# A nanobody against a DUF5611 domain-containing protein

The surface this nanobody covers combines helices, strands and loops, with hydrophobic side chains lying among threonines and charged residues. It belongs to a DUF5611 domain-containing protein from a Methanomassiliicoccales archaeon. All structures and outcomes here are computed rather than measured, so real binding may differ.

Target sequence: MMEYDIKRGHFKNIESDGLKDMLTEFFGGYQEDGDTLIANYGAMIEMRVKVLSKSSLVVETKTDTNVSDDVAMDTIRKFNKFLESATGLNSKQRRDRLSKKAKEGKL

Starting nanobody: QVQLVESGGGLVQVGGSLRLSCVVSGSDFGGGNMGWYRQAPGKRREMVADIFLDDSIHYAGSVKGRFTISRDNAKKTSYLQMNNVKPEDTGVYYCRLLFEGPYWGQGTQVTVSS

Predicted complex (target, then binder):
């Protein structure tokens, strides 16, 4: 389970039907389980996505480890593109923010 | 150029512990899946542990509860903590980054002695 920051000004892109539209665009659809949206794609058997706040998105995945590298890489591309669209942050920016939070826990 | 360098291999007694490290350079460390694989003589390379983009973790059944994978994004380093090692854990251990392609380290030997 991972909590991702949403870039300032980007919450408007996922509110209402925005996140649902992104799941359809990137993964072909979604199911609803309360306030959680569920998708699957490629190696990702299940992805659960929940908006925690205007600044935070929670994602949890279940992944099939028995897929080809090509399927896994395609899944990684789609996942990264979806998260960039939803959060406004690319993979490097998301990891930089996680690293900063870890460092602050040591000071 | 993407480069992965393993270290920390060596001789360890049955029931002992060993920590492997893998330093990644030349790539977006956090943009892909990071894992450890191993190969015993005469056998295929097999997955030991993987960390996916969302930090979800998967272990081979044979190491679950004994090995722990982790990563330090600031140091671009993955770790494999091997506890309660068994003779079947002997082999060459490879780290792997799966991102725009599969990238492999050159491997580090782990030998479990009785």
């Amino acid at each position: 389970m991972m909590e991702y920051d949403i870039k300032r000004g980007h919450f408007k892109n996922i509110e209402s039907d925005g996140l649902k539209d992104m799941l359809t665009e990137f993964f072909g659809g979604y199911q609803e389980d309360g306030d959680t949206l569920i998708a699957n794609y490629g190696a990702m058997i299940e992805m659960r996505v929940k908006v925690l706040s205007k600044s935070s998105l929670v994602v949890e995945t279940k992944t099939d480890t028995n897929v080809s590298d090509d399927v896994a890489m395609d899944t990684i591309r789609k996942f990264n593109k979806f998260l960039e669209s939803a959060t406004g942050l690319n993979s490097k920016q998301r990891r930089d923010r996680l690293s900063k939070k870890a460092k602050e826990g040591k000071l | 150029q993407v480069q992965l360098v393993e270290s920390g291999g060596g001789l360890v007694q049955v029931g002992g512990s060993l920590r492997l490290s893998c330093v990644v350079s030349g790539s977006d460390f956090g943009g892909g899946n990071m894992g450890w694989y191993r190969q015993a003589p005469g056998k295929r390379r097999e997955m030991v542990a993987d960390i996916f983009l969302d930090d979800s973790i998967h272990y081979a059944g044979s190491v679950k509860g004994r090995f722990t994978i982790s990563r330090d994004n600031a140091k671009k380093t993955s770790y494999l903590q091997m506890n309660n090692v068994k003779p079947e854990d002997t082999g060459v251990y490879y780290c792997r980054l799966l991102f725009e392609g599969p990238y492999w380290g050159q491997g580090t030997q782990v030998t479990v002695s009785s």

Numbering is sequential along each chain, with no antibody scheme. Every mutation is in the binder, and each trial starts from the working design, the best so far.

## CDR1 and the neighboring loops

Is D28→N/G31→E/L98→Y expected to keep, gain or lose binding? It is expected to lose binding. Binder D28 starts out hydrogen-bonded to target S91, the G31 backbone bonds to target N80, and L98 rests against target D69, M73 and I76. The variant has no reliable placement, so the loss cannot be traced to one mutation.

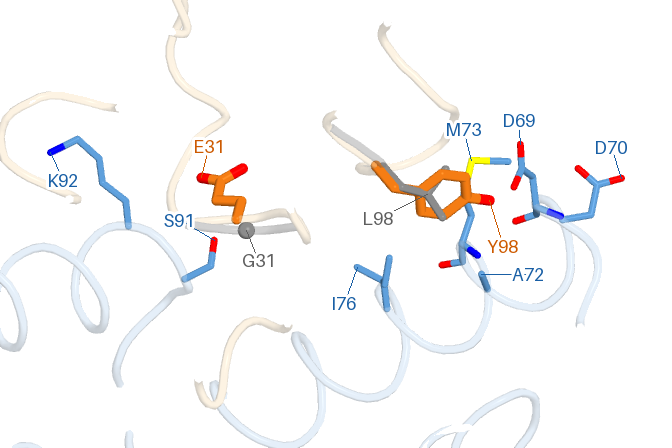
L98→Y and G31→E laid onto the earlier pose, with old side chains gray, new ones orange and target residues, including M73, I76 and S91, blue. Only one of the repeated predictions is pictured each time, with dashes for its possible hydrogen bonds; the text counts only contacts that most of the models share.

What is the predicted effect of G30→Q/L53→E/D54→R/G101→K? Negative. Binder L53 lies against target I76 and F79, while D54 hydrogen-bonds to target T61. Putting charge on that hydrophobic patch or reversing the charge at 54 could be costly, though the new contacts are uncertain.

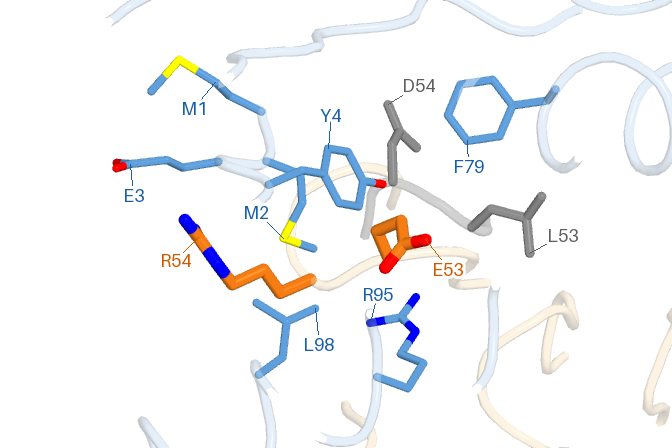
L53→E and D54→R laid onto the earlier pose, near target M2, F79 and R95.

Would dropping D28→L/G30→I/D54→K mean missing a better binder? No, predicted binding declines. Leucine cannot reproduce the hydrogen bond from binder D28 to target S91, and lysine may fit poorly beside target T61. No dependable complex emerges, and the starting nanobody remains the working design.

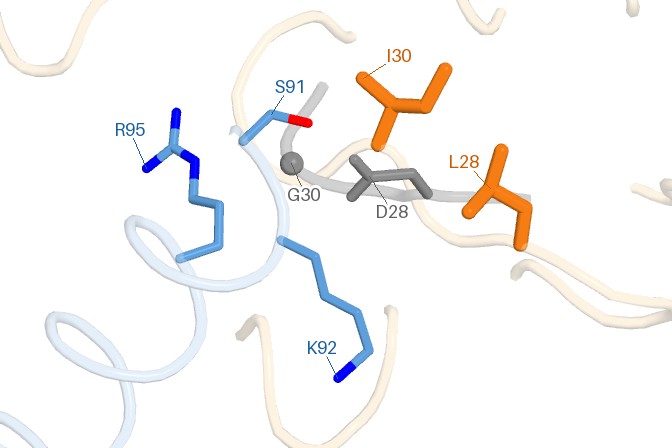
D28→L and G30→I overlaid on the earlier pose, beside target S91, K92 and R95.

## CDR2 and the threonine-bearing strand

What does S56→N do to binding? It greatly strengthens predicted binding. Binder S56 only grazes target T61, whereas asparagine hydrogen-bonds to that residue's backbone and to target T63. Its longer amide side chain probably reaches partners that serine cannot. Binder F52 also gains contact with target M44, and N56 enters the working design.

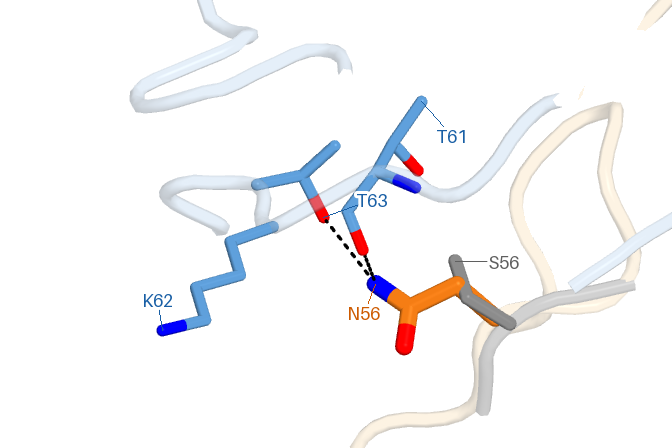
S56→N beside target T61, K62 and T63.

Should L53→Y/H58→D/G101→D keep, gain or lose binding? A large loss is predicted. Tyrosine adds a hydroxyl where binder L53 meets hydrophobic target I76 and F79, and aspartate may be too short to preserve the bonds from H58 to target T63. Without a reliable pose, both explanations are tentative.

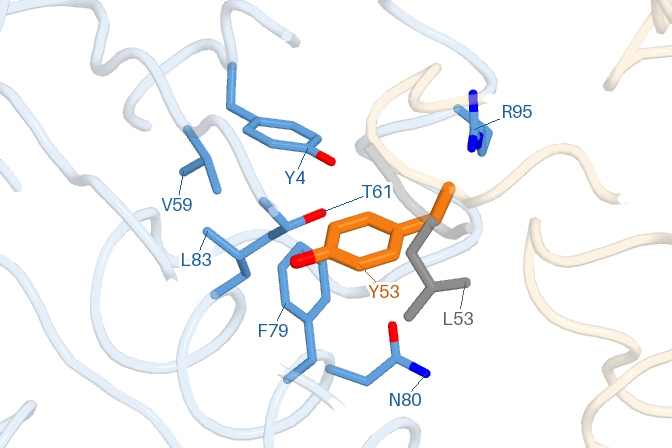
L53→Y laid onto the earlier pose, among target Y4, F79 and R95.

What is the computed effect of D54→H, in brief? Strongly negative. Binder D54 hydrogen-bonds to both the backbone and side chain of target T61, and this mutation alone leaves the nanobody without a convincing placement. A bulkier, mostly neutral ring seems a poor substitute for the compact carboxylate.

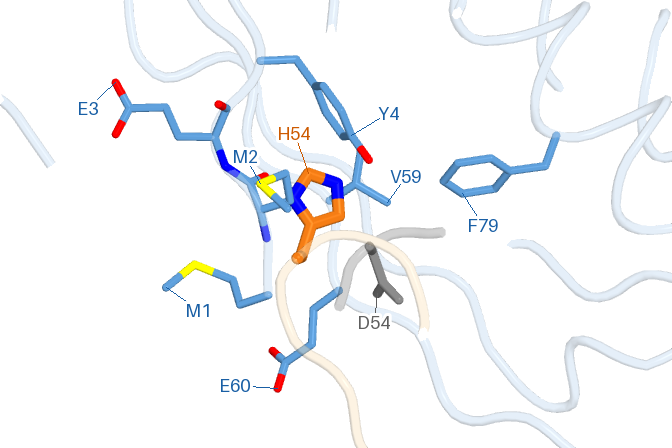
D54→H overlaid on the earlier pose, near target M2, Y4 and E60.

## CDR3, CDR1 and the helices

Would leaving out E100→Q mean overlooking a better binder? No, predicted binding falls sharply. Binder E100 only brushes target M73, yet the variant has no settled pose. The negative charge may matter, but the contacts do not explain this result.

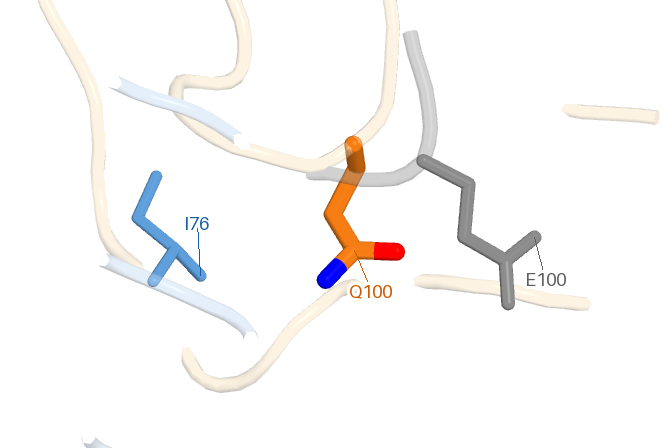
E100→Q laid onto the earlier pose, with target I76.

How does G31→K/F52→Y/L98→I/G101→R affect binding? Modelled binding becomes much weaker. Binder F52 sits against target M44, T61, T63 and F79, and L98 against target D69, M73 and I76. Altering both while replacing two glycines with long cations could disturb packing or loop shape, but the variant cannot be placed reliably.

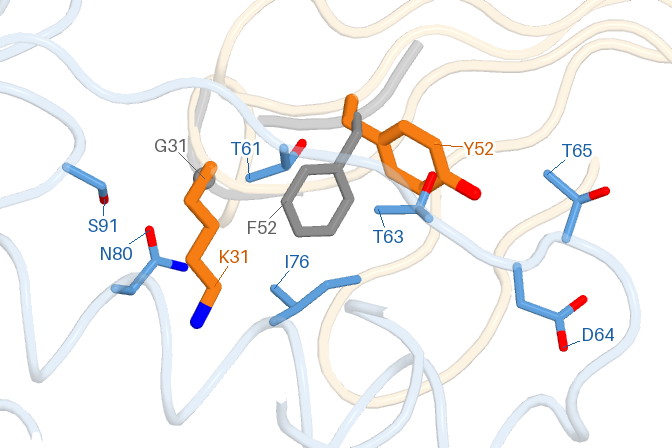
F52→Y and G31→K overlaid on the earlier pose, near target T63, T65 and N80.

Is G30→A/F99→Y/E100→D likely to keep, gain or lose binding? It is predicted to gain. Where binder G30 hardly reaches target R95, alanine nestles against target S91, K92 and R95, and its backbone hydrogen-bonds to that arginine. Binder R71 also gains packing there. Binder positions 99 and 100 remain marginal contacts, with the charge at 100 preserved. The contacts point to alanine without isolating it, and all three mutations join the working design.

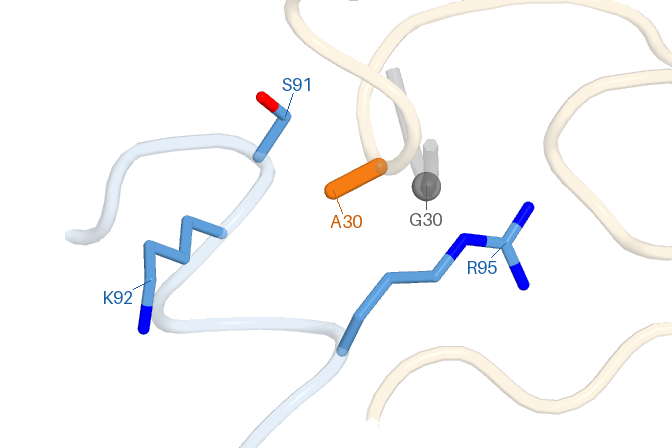
G30→A beside target S91, K92 and R95.

## The hydrophobic patch and its polar border

How does L53→F/H58→S/P102→V affect predicted binding? Negatively. Binder F53 adds target M44 and T75 to leucine's contacts, and V102 meets target D69. However, S58 gives up histidine's bonds to target T63, and binder F52 loses target M44, T61 and F79 while gaining T65. The adjacent phenylalanines may compete for one patch.

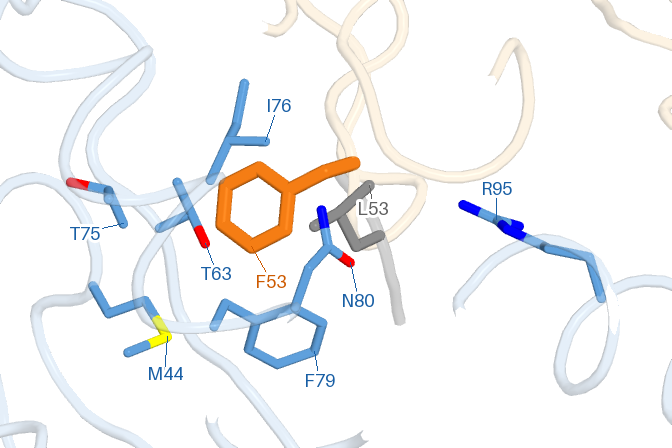
L53→F among target M44, T75, I76 and F79.

Would discarding D54→P/D55→E/D100→N cost us a better binder? No, much weaker binding is expected. Proline lacks the carboxylate that binder D54 offers target T61, glutamate lengthens the side chain salt-bridged to target R95, and asparagine removes the charge at binder position 100. Any of these might explain why no clear pose forms.

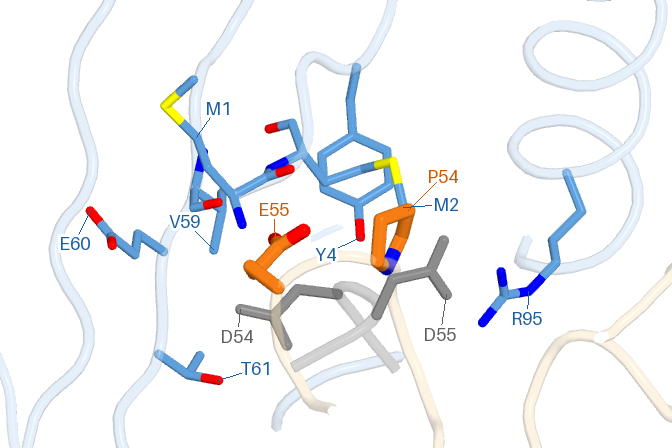
D54→P and D55→E laid onto the earlier pose, near target M2, T61 and R95.

What does D54→N/R96→M/Y99→L/G101→L do to binding? It greatly weakens predicted binding. The mutations neutralize binder D54 beside target T61 and remove the salt bridge from binder R96 to target D69. Both are plausible causes, though the variant's placement is unresolved.

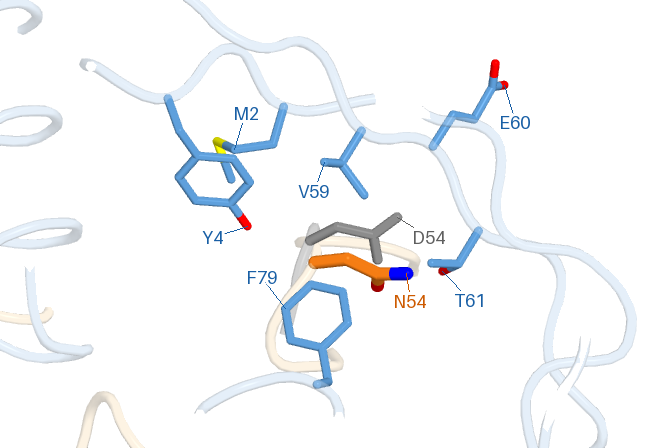
D54→N overlaid on the earlier pose, near target Y4, E60 and T61.

Is N33→D/D50→I/L53→F/D55→N expected to keep, gain or lose binding? It is expected to lose heavily. Binder N33 touches target I76, where a charge may be unwelcome, and asparagine cannot maintain the salt bridge from binder D55 to target R95. The new contacts are too uncertain to test either idea.

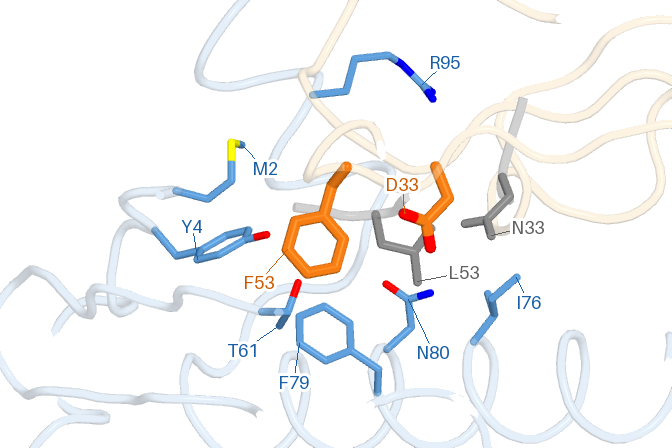
L53→F and N33→D with target I76, F79 and R95.

What is the computed effect of G32→A/F52→W/L53→F/H58→S? Positive. Binder W52 lies against target A43, T65 and A72, while F53 covers target I76 along with M44, T75 and F79, which binder F52 previously touched. Binder S58 hydrogen-bonds to target T65, and A32 makes no steady contact. Binder D54 and N56 each trade a bond to the target T61 backbone for one to target T63.

L53→F and H58→S also appear in an earlier losing trial, so context matters. Tryptophan may make room for F53 by occupying a neighboring site, although adding A32 or retaining binder P102 could also contribute. All four mutations enter the working design.

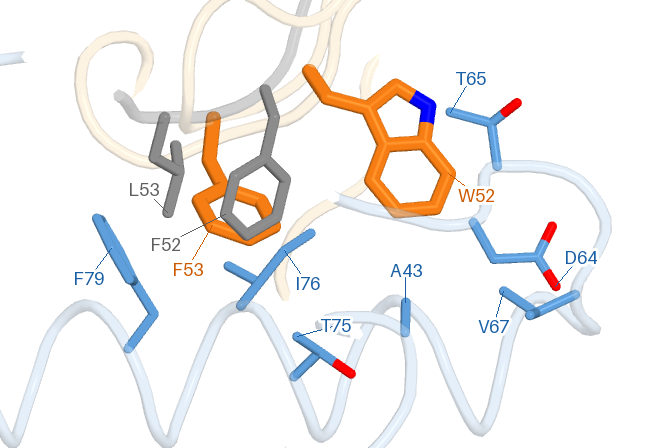
F52→W and L53→F with target A43, T65, I76 and F79.

## Around target D69 and T63

Would skipping D28→R/N56→M/R96→S mean missing a better binder? No, computed binding drops steeply. The replaced side chains hydrogen-bond to target S91 and T63 and form the salt bridge to target D69. Disturbing these polar links together may be why no dependable complex appears.

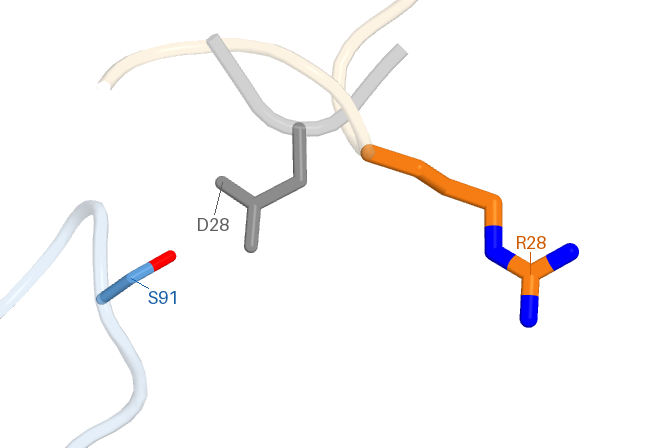
D28→R laid onto the earlier pose, beside target S91.

What does N56→S/L98→N/G101→T do to binding? It is predicted to weaken it severely. Serine reverses the earlier favorable mutation at binder position 56, now bonded to target T63, and asparagine puts a polar group where L98 meets target D69 and M73. Either could hurt, but no trustworthy pose shows how.

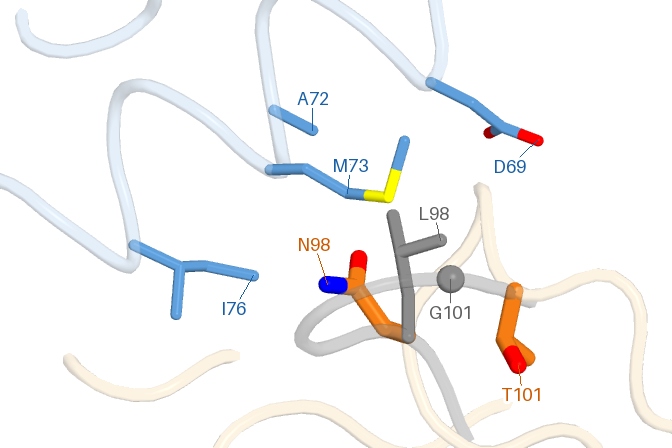
L98→N and G101→T overlaid on the earlier pose, near target D69, M73 and I76.

Should R96→M keep, gain or lose binding? A large loss is expected. Methionine retains much of the length of binder R96 but cannot form its salt bridge with target D69. This mutation alone leaves the placement uncertain, suggesting that the charge pair helps anchor CDR3.

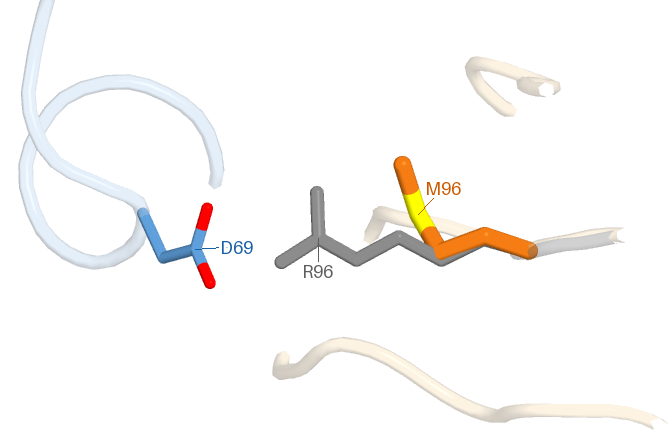
R96→M laid onto the earlier pose, beside target D69.

## The whole interface

The best design carries G30→A/G32→A/F52→W/L53→F/S56→N/H58→S/F99→Y/E100→D. It is predicted to bind far better than the start, with a confidently modelled interface.

Final nanobody: QVQLVESGGGLVQVGGSLRLSCVVSGSDFAGANMGWYRQAPGKRREMVADIWFDDNISYAGSVKGRFTISRDNAKKTSYLQMNNVKPEDTGVYYCRLLYDGPYWGQGTQVTVSS

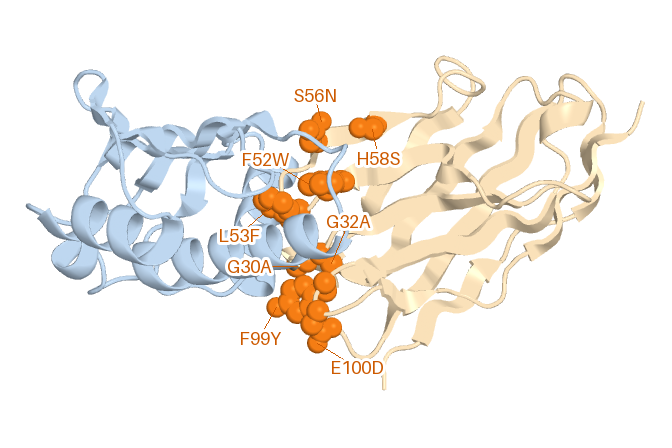
The final complex, with the target pale blue, the binder pale orange and side chains that differ from the start as orange spheres.

Along target T61 and T63, the predictions favor compact hydrogen-bonding side chains: aspartate at binder position 54 and asparagine at 56. Opposite target D69, they favor arginine at 96. Single mutations support each of these choices, as well as an acidic residue at binder position 100, whose role the contacts leave unexplained.

Other preferences rest on combined mutations. The predictions favor binder W52 and F53 together across the hydrophobic patch and its edge, S58 beside target T65, and a small alanine at 30 against target S91, K92 and R95. The best design also retains binder D55 paired with target R95, and L98 against target M73.

The changes to avoid are neutralizing the salt bridges, replacing binder D54 or N56, and probably placing charge against target I76 and F79. Added aromatic bulk is best judged together with its neighbors, since a ring can gain contacts while the design as a whole loses predicted binding.